# Editing a nanobody against a Thiomonas DUF721 protein

The target is a DUF721 domain-containing protein from Thiomonas, possibly a single domain of it.

Target sequence: MRAINSHARNDRFSLLLHREAAGAVARDEALLVRAEAILRSWKQSNGINACRDWDEWLSLIARGPSVVVQVMVSEDEYATRLRQSSPFSVLVPPRKRWALLKEAKHEQGAA

Starting nanobody: QVQLVESGGGLVQAGDSLRLACAASGITGGTVIMGWFRQAPGKEREYIARISLSEGSTYYADSVKGRYTISRDNAKNTAYLQMNSLKPEDTANYYCAAFQVYPAGGREIYSDYWGQGTQVTVSS

Co-folded model of the target and the binder:
């Protein structure tokens, strides 16, 4: 088995997770408003220690559902970074999250 | 017990204005965003506007931007939707929703509430 760093595996898992969440948001844009409420709750709880990426997500949400979904599934470096601080991971049920984690591990091991 | 009650719908002619209100009761604490959605017969529910009760920030879908204004009265726990220059394609049942997040024992609890809807009909 080739050595695969944990960042690549985590990035792949995050992408798979966000593909699932993006489908949910596209079918029900109310989930976008829930995601915004989550981000604002995180900012309120963390005060001056709030993550700057949360404001970036809020900015994307303010531009509308299409922009958000596009970033959620993008493979560029910008999107990969933002997914590390994302409010959308909670939209995926635990059983599905486990399946996607297994998929990411298998893909990295096979590569 | 949280309740959302929409009011202000009705039958109007193209070009008219209407003001919808969503009165919320029973919401205490947490972070709350109030939003408006609409559903025309045979169509998927459309997200059209929202306002953060704490910060006052707003969003509008492209279909209504420039014609609709969302506002709030926090003393009354009420969100308003001012709808101007109405078109027949704005005909729909309009729903208010509230999206609440609050901490509880080191976790966040999510609560989403929906009103029963108020009908807006715009005749040509």
């Amino acid at each position: 088995m080739r050595a695969i760093n944990s960042h690549a595996r985590n990035d792949r898992f995050s992408l798979l997770l966000h593909r699932e969440a993006a489908g949910a948001v596209a079918r029900d844009e109310a989930l976008l408003v829930r995601a915004e409420a989550i981000l604002r709750s995180w900012k309120q709880s963390n005060g001056i220690n709030a993550c700057r990426d949360w404001d970036e997500w809020l900015s994307l949400i303010a531009r509308g559902p299409s922009v958000v979904v596009q970033v959620m599934v993008s493979e560029d470096e910008y999107a990969t970074r933002l997914r590390q601080s994302s409010p959308f991971s909670v939209l995926v049920p635990p059983r599905k999250r486990w399946a996607l984690l297994k998929e990411a591990k298998h893909e990295q091991g096979a590569a | 017990q949280v309740q959302l009650v929409e009011s202000g719908g009705g039958l109007v002619q193209a070009g008219d204005s209407l003001r919808l209100a969503c009165a919320a009761s029973g919401i205490t604490g947490g972070t709350v965003i109030m939003g408006w959605f609409r559903q025309a017969p045979g169509k998927e529910r459309e997200y059209i506007a929202r306002i953060s009760l704490s910060e006052g920030s707003t969003y509008y879908a492209d279909s209504v931007k420039g014609r609709y204004t969302i506002s709030r009265d926090n003393a009354k726990n009420t969100a308003y939707l001012q709808m101007n220059s109405l078109k027949p394609e704005d005909t729909a049942n309009y729903y208010c929703a509230a999206f609440q997040v609050y901490p509880a024992g080191g976790r966040e609890i999510y609560s989403d509430y929906w009103g029963q809807g108020t009908q807006v009909t715009v005749s040509s």

The site is mostly helical, centred on target residues Glu29 to Gln44, with additional contacts around Gly64 and Val90. The binder's Ile33, Phe99 and Val101 cover a nonpolar strip formed by target Ala30, Val33, Ala37 and Ile38. Its CDR2 loop surrounds target Arg40, while CDR3 reaches target Arg34. Numbering is sequential along each chain, not by antibody convention.

All structures and binding outcomes here are computed rather than measured, reflecting how a model judges each interface. Each design edits the current lead, initially the starting nanobody.

## Design 1: aspartate in place of Glu108

Glu108, in CDR3, hydrogen-bonds to target Ser41 and Trp42. If we introduce aspartate, we see tighter predicted binding, and this becomes the current lead. Asp108 keeps only the bond to Trp42, so the contacts do not explain the gain.

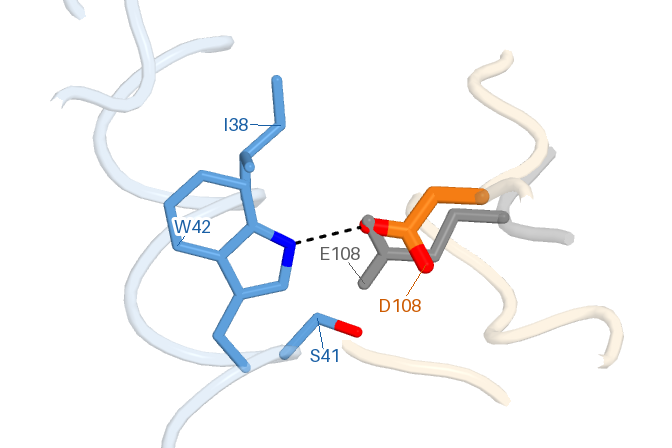
Aspartate (orange) in place of Glu108 (gray), with target Ile38, Ser41 and Trp42 (blue). Here and below, any dashes link polar atoms that lie close in one sampled model; the description keeps to bonds found in a majority of the models.

## Design 2: threonine in place of Val101, leucine of Tyr110, serine of Asp112

In CDR3, Val101 lies against target Ala37, Ile38 and Ser41, Tyr110 meets Arg34 and Ile38, and Asp112 pairs with Arg34. Carrying these edits, the binder is predicted to be far weaker than the current lead. It cannot be placed reliably, perhaps because nonpolar packing and a salt bridge suffer together.

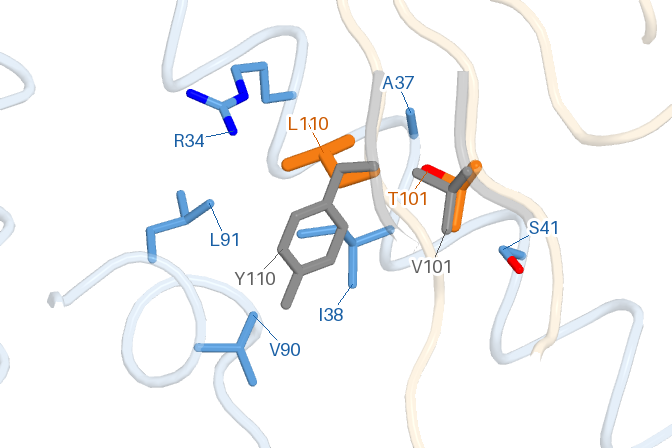
Threonine and leucine in place of Val101 and Tyr110, near target Arg34 and Ile38.

## Design 3: isoleucine in place of Thr31, proline of Ser52, leucine of Phe99

CDR1's Thr31 touches target Arg40 and Ser41 and hydrogen-bonds to Gln44. CDR2's Ser52 meets target Arg40, and CDR3's Phe99 covers target Ala30, Val33 and Arg34. As long as these edits are included, the binder is expected to fall far short of the current lead. No dependable complex emerges, and no single edit can be blamed.

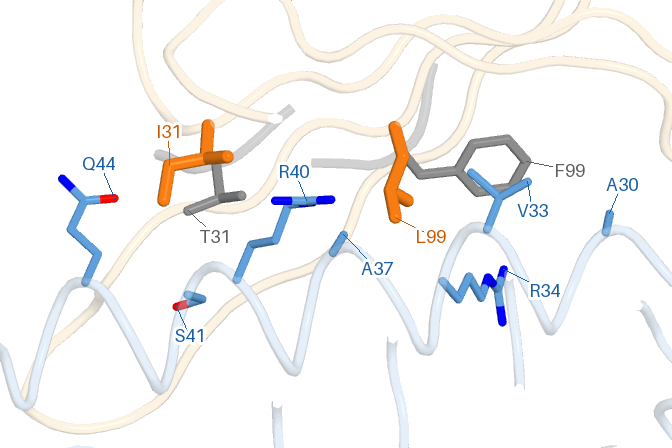
Leucine and isoleucine in place of Phe99 and Thr31, near target Val33 and Gln44.

## Design 4: arginine in place of Ser52, leucine of Tyr59

In CDR2, Ser52 touches target Arg40, and Tyr59 rests on target Ala62 and Gly64. Per the model, binding after these edits moves sharply downward. Leu59 retains only Ala62. Arg52 puts positive charge beside target Arg40, which loses its contacts with binder Thr31, Glu55 and Ser57, suggesting repulsion.

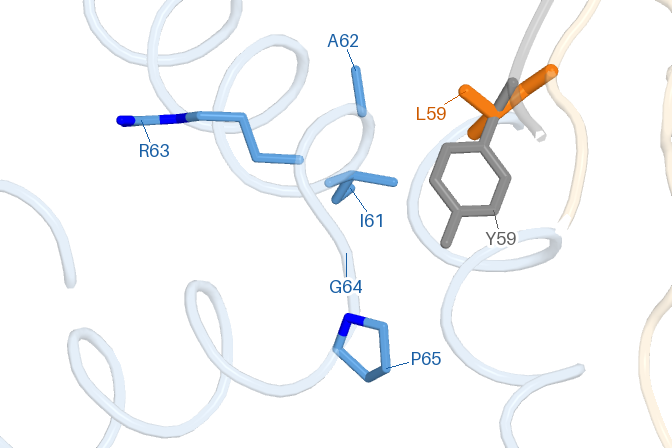
Leucine in place of Tyr59, near target Ala62 and Gly64.

## Design 5: phenylalanine in place of Tyr59 and Val101, tryptophan of Tyr110

Tyr59 meets target Ala62 and Gly64, while Val101 and Tyr110 share target Ile38. If we introduce these aromatics, we see much looser predicted binding. The binder's position becomes uncertain; the enlarged CDR3 side chains may crowd the helix.

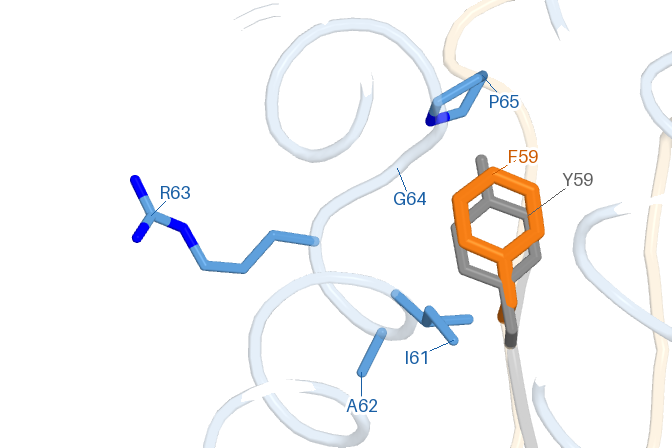
Phenylalanine in place of Tyr59, near target Ala62 and Gly64.

## Design 6: proline in place of Tyr102, arginine of Pro103 and Ala104

In CDR3, Pro103 grazes target Ser41 and Ser45, and its neighbours make no lasting contact. Carrying these edits, the binder is predicted to be much stronger, and it becomes the current lead.

Of the new residues, only Arg103 brushes the target, at Gln44. Elsewhere, Thr31 gains target Ala37, Tyr47 gains target Pro65, and Tyr110 hydrogen-bonds to target Arg34, although Tyr59 loses target Ala62. The benefit may be indirect, with an altered loop seating the whole binder better.

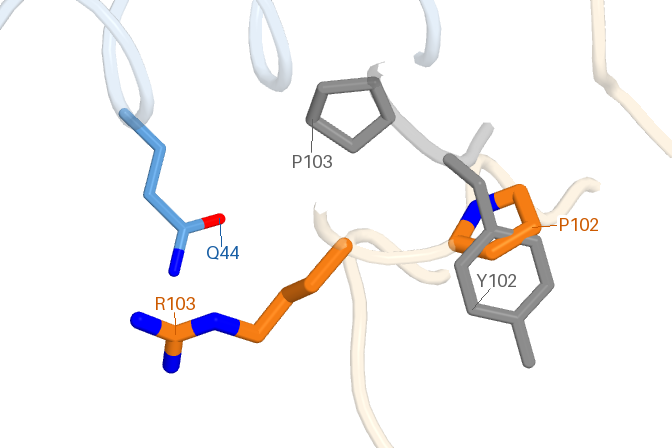
Arginine and proline in place of Pro103 and Tyr102, with target Gln44 and the old binder overlaid on the new pose.

## Design 7: glutamate in place of Gly30, glycine of Tyr59, tyrosine of Phe99

CDR1's Gly30 has no regular partner, Tyr59 now rests on target Gly64 and Pro65, and Phe99 covers target Ala30, Val33 and Arg34. With these edits included, the binder is expected to underperform the current lead badly.

Glu30 skims target Gln44, Gly59 loses contact, and Tyr99 trades target Ala30 for Ala37. The binder shifts, making some new contacts but losing Thr31's packing, so the added hydroxyl or the missing ring may unseat it.

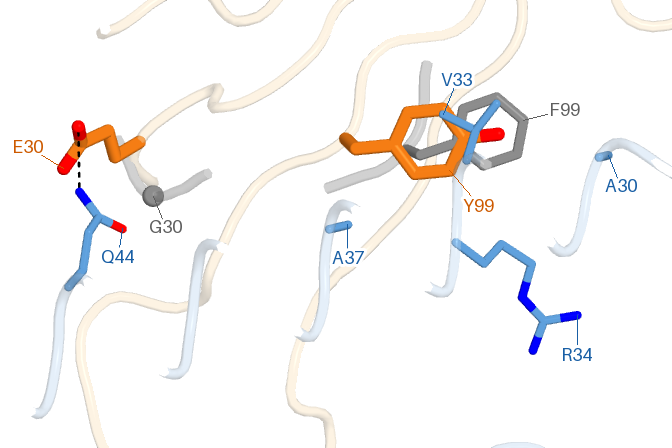
Tyrosine and glutamate in place of Phe99 and Gly30, near target Val33 and Gln44.

## Design 8: isoleucine in place of Thr31, threonine of Asp112

Thr31 touches target Ala37, Arg40 and Ser41 and bonds to Gln44; Asp112 pairs with target Arg34. Modelled binding after these edits drops steeply. Ile31 keeps only Arg40 and Ser41, and Thr112 hardly reaches Arg34. The lost hydrogen bond and salt bridge are plausible causes.

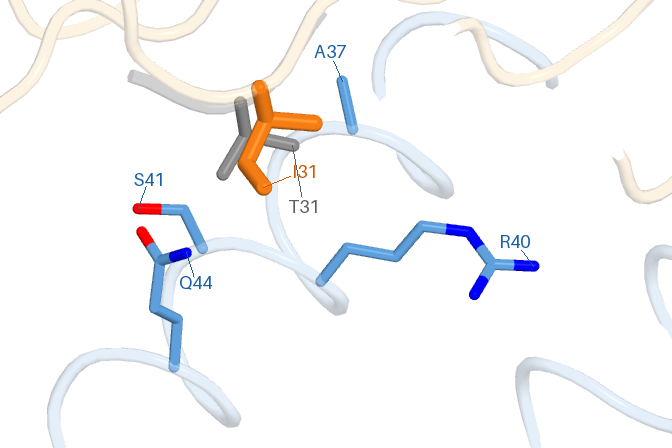
Isoleucine in place of Thr31, near target Arg40, Ser41 and Gln44.

## Design 9: serine in place of Gly30, glycine of Arg50 and Tyr59

Gly30 lacks a steady partner, CDR2's Arg50 forms a salt bridge with target Glu36, and Tyr59 covers target Gly64 and Pro65. If we introduce these edits, predicted binding is far looser. The model finds no convincing arrangement, probably because glycine replaces neither the charge nor the ring.

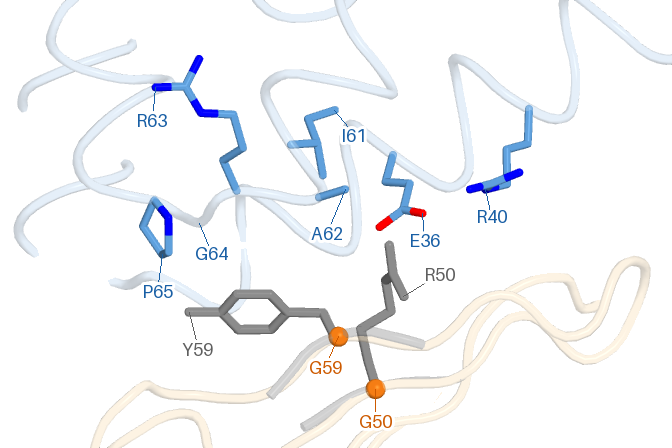
Glycine in place of Arg50 and Tyr59, overlaid on the earlier pose near target Glu36 and Pro65.

## Design 10: glutamate in place of Thr31, leucine of Glu55

Thr31 bonds to target Gln44, and CDR2's Glu55 pairs with target Arg40. Carrying both edits, the binder is computed to be much weaker. Its placement is unresolved, but glutamate may fit poorly against the helix, and leucine cannot form a salt bridge.

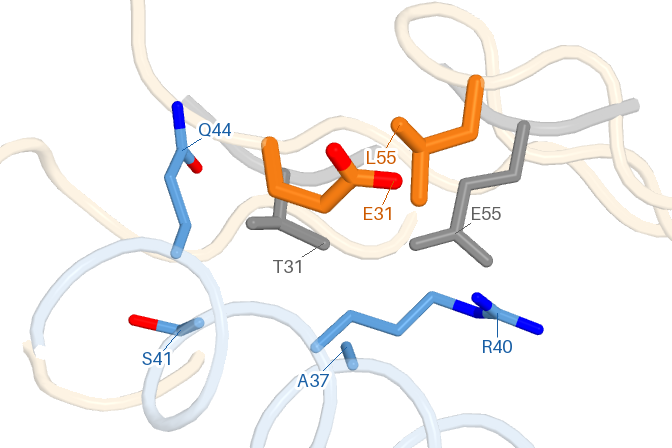
Glutamate and leucine in place of Thr31 and Glu55, near target Arg40 and Gln44.

## Design 11: serine in place of Arg50, leucine of Ser52

Arg50 pairs with target Glu36, and both residues lie near target Arg40. As long as these edits are present, the binder is expected to trail far behind the current lead. No trustworthy geometry results; losing the salt bridge or crowding Arg40 could be responsible.

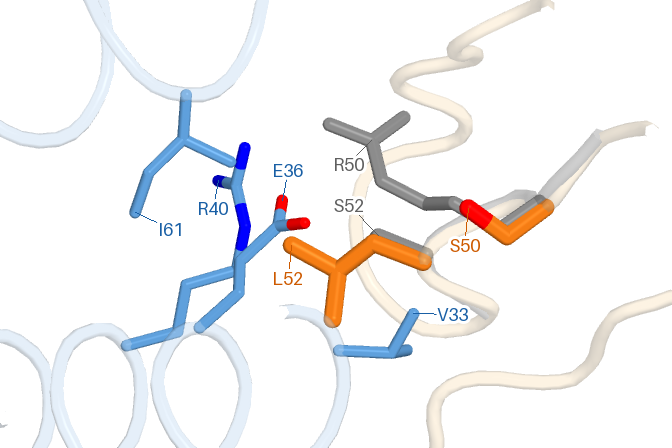
Serine and leucine in place of Arg50 and Ser52, overlaid on the earlier pose near target Glu36 and Arg40.

## Design 12: alanine in place of Ser52, arginine of Ser54

In CDR2, Ser52 touches target Arg40, while Ser54 has no consistent contact. Per the model, binding after these edits moves upward, giving a new current lead. Ala52 still meets Arg40, and Arg54 reaches target Gln44. Staying small at 52 while adding reach at 54 may help, though their contributions are not separated.

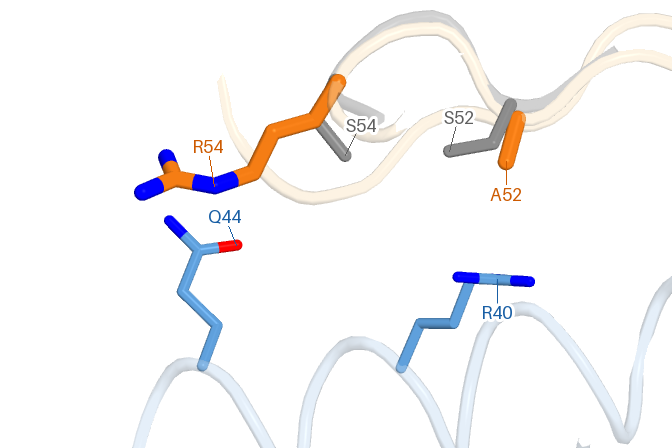
Alanine and arginine in place of Ser52 and Ser54, near target Arg40 and Gln44.

## Design 13: threonine in place of Ser57, phenylalanine of Tyr110

CDR2's Ser57 hydrogen-bonds to target Arg40; Tyr110 bonds to target Arg34 and touches Val90. If we introduce these edits, we see much looser computed binding. Thr57 only grazes Arg40, while Phe110 nestles against target Arg34, Ile38 and Leu91. Nonpolar contact apparently cannot make up for the lost hydrogen bonds.

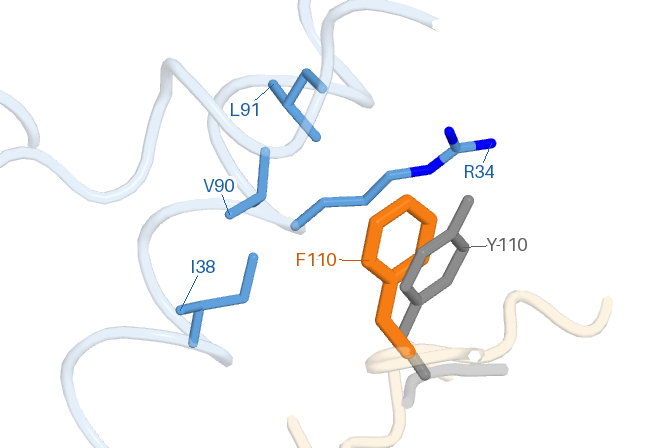
Phenylalanine in place of Tyr110, near target Arg34, Ile38 and Leu91.

## Design 14: tyrosine in place of Phe99

Phe99 sits over target Ala30, Val33 and Arg34. Carrying this edit alone, the binder is predicted to be far weaker. The model cannot settle on a complex, suggesting that this largely nonpolar spot lacks room or a partner for a hydroxyl.

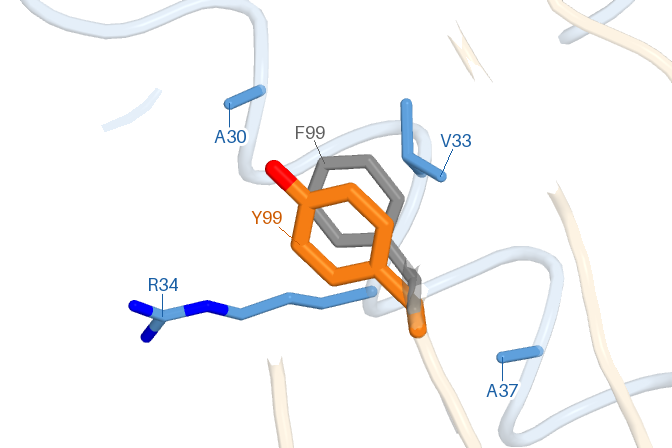
Tyrosine in place of Phe99, near target Ala30, Val33 and Arg34.

## Design 15: asparagine in place of Ile33, tryptophan of Tyr110

CDR1's Ile33 covers target Val33, Glu36 and Ala37, and Tyr110 bonds to target Arg34. With these edits included, the binder is expected to underperform greatly. Its orientation is unclear. Asparagine probably suits the nonpolar strip poorly, and tryptophan lacks tyrosine's hydroxyl.

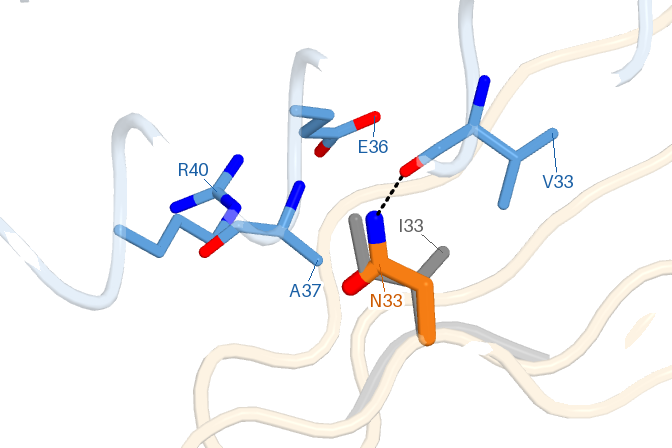
Asparagine in place of Ile33, near target Val33, Glu36 and Ala37.

## Design 16: methionine in place of Tyr59

Tyr59 lies against target Gly64 and Pro65. Per the model, binding after this edit moves downward. Met59 contacts target Ile61 and Ala62 instead, and binder Tyr47 loses target Pro65. A flexible chain seems to cover this patch less well than tyrosine's flat ring.

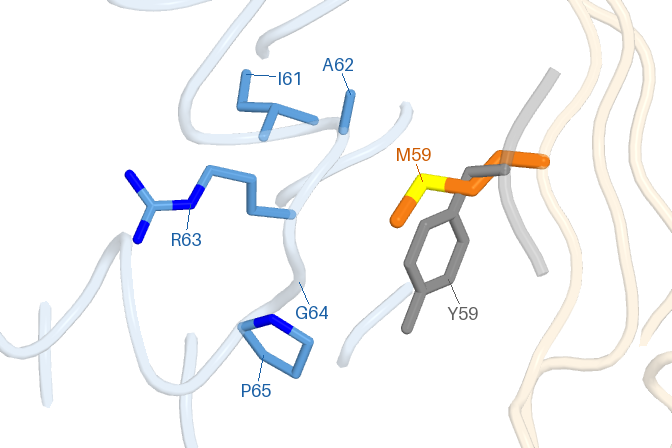
Methionine in place of Tyr59, near target Ile61, Ala62 and Pro65.

## The final design and what the target favors

Design 12 is the best overall, with far better predicted binding than the start. It carries Ala52, Arg54, Pro102, Arg103, Arg104 and Asp108. In its complex, Asp108 lies against target Val90, and binder Arg107 meets target Trp42.

Final sequence: QVQLVESGGGLVQAGDSLRLACAASGITGGTVIMGWFRQAPGKEREYIARIALREGSTYYADSVKGRYTISRDNAKNTAYLQMNSLKPEDTANYYCAAFQVPRRGGRDIYSDYWGQGTQVTVSS

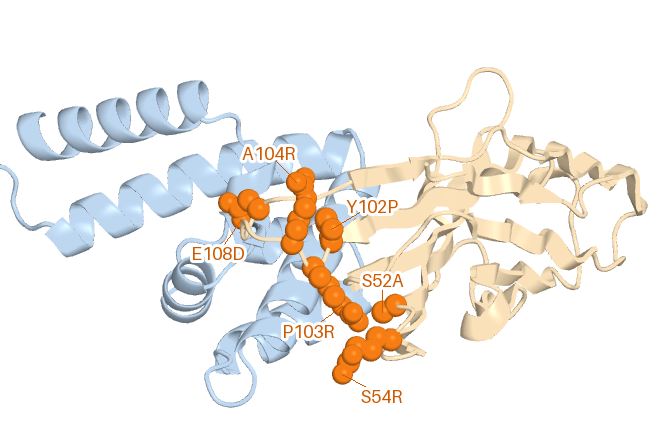
The final complex, with the target pale blue, the binder pale orange and changed side chains as orange spheres.

The predictions favor nonpolar Ile33, Phe99 and Val101 over the target's helical strip, with Tyr59 beside target Gly64 and Pro65. Around this core they favor matched polar partners: Arg50 for target Glu36, Glu55 and Ser57 for target Arg40, Thr31 for target Gln44, and Tyr110 and Asp112 for target Arg34. They also prefer aspartate at 108, alanine at 52 together with arginine at 54, and proline followed by two arginines at 102 to 104.

Single edits argue against a hydroxyl on Phe99 and methionine at 59. Combined edits argue, less directly, against bulk or positive charge at 52 and against giving up the hydrogen bonds and salt bridges to target Arg34 and Arg40.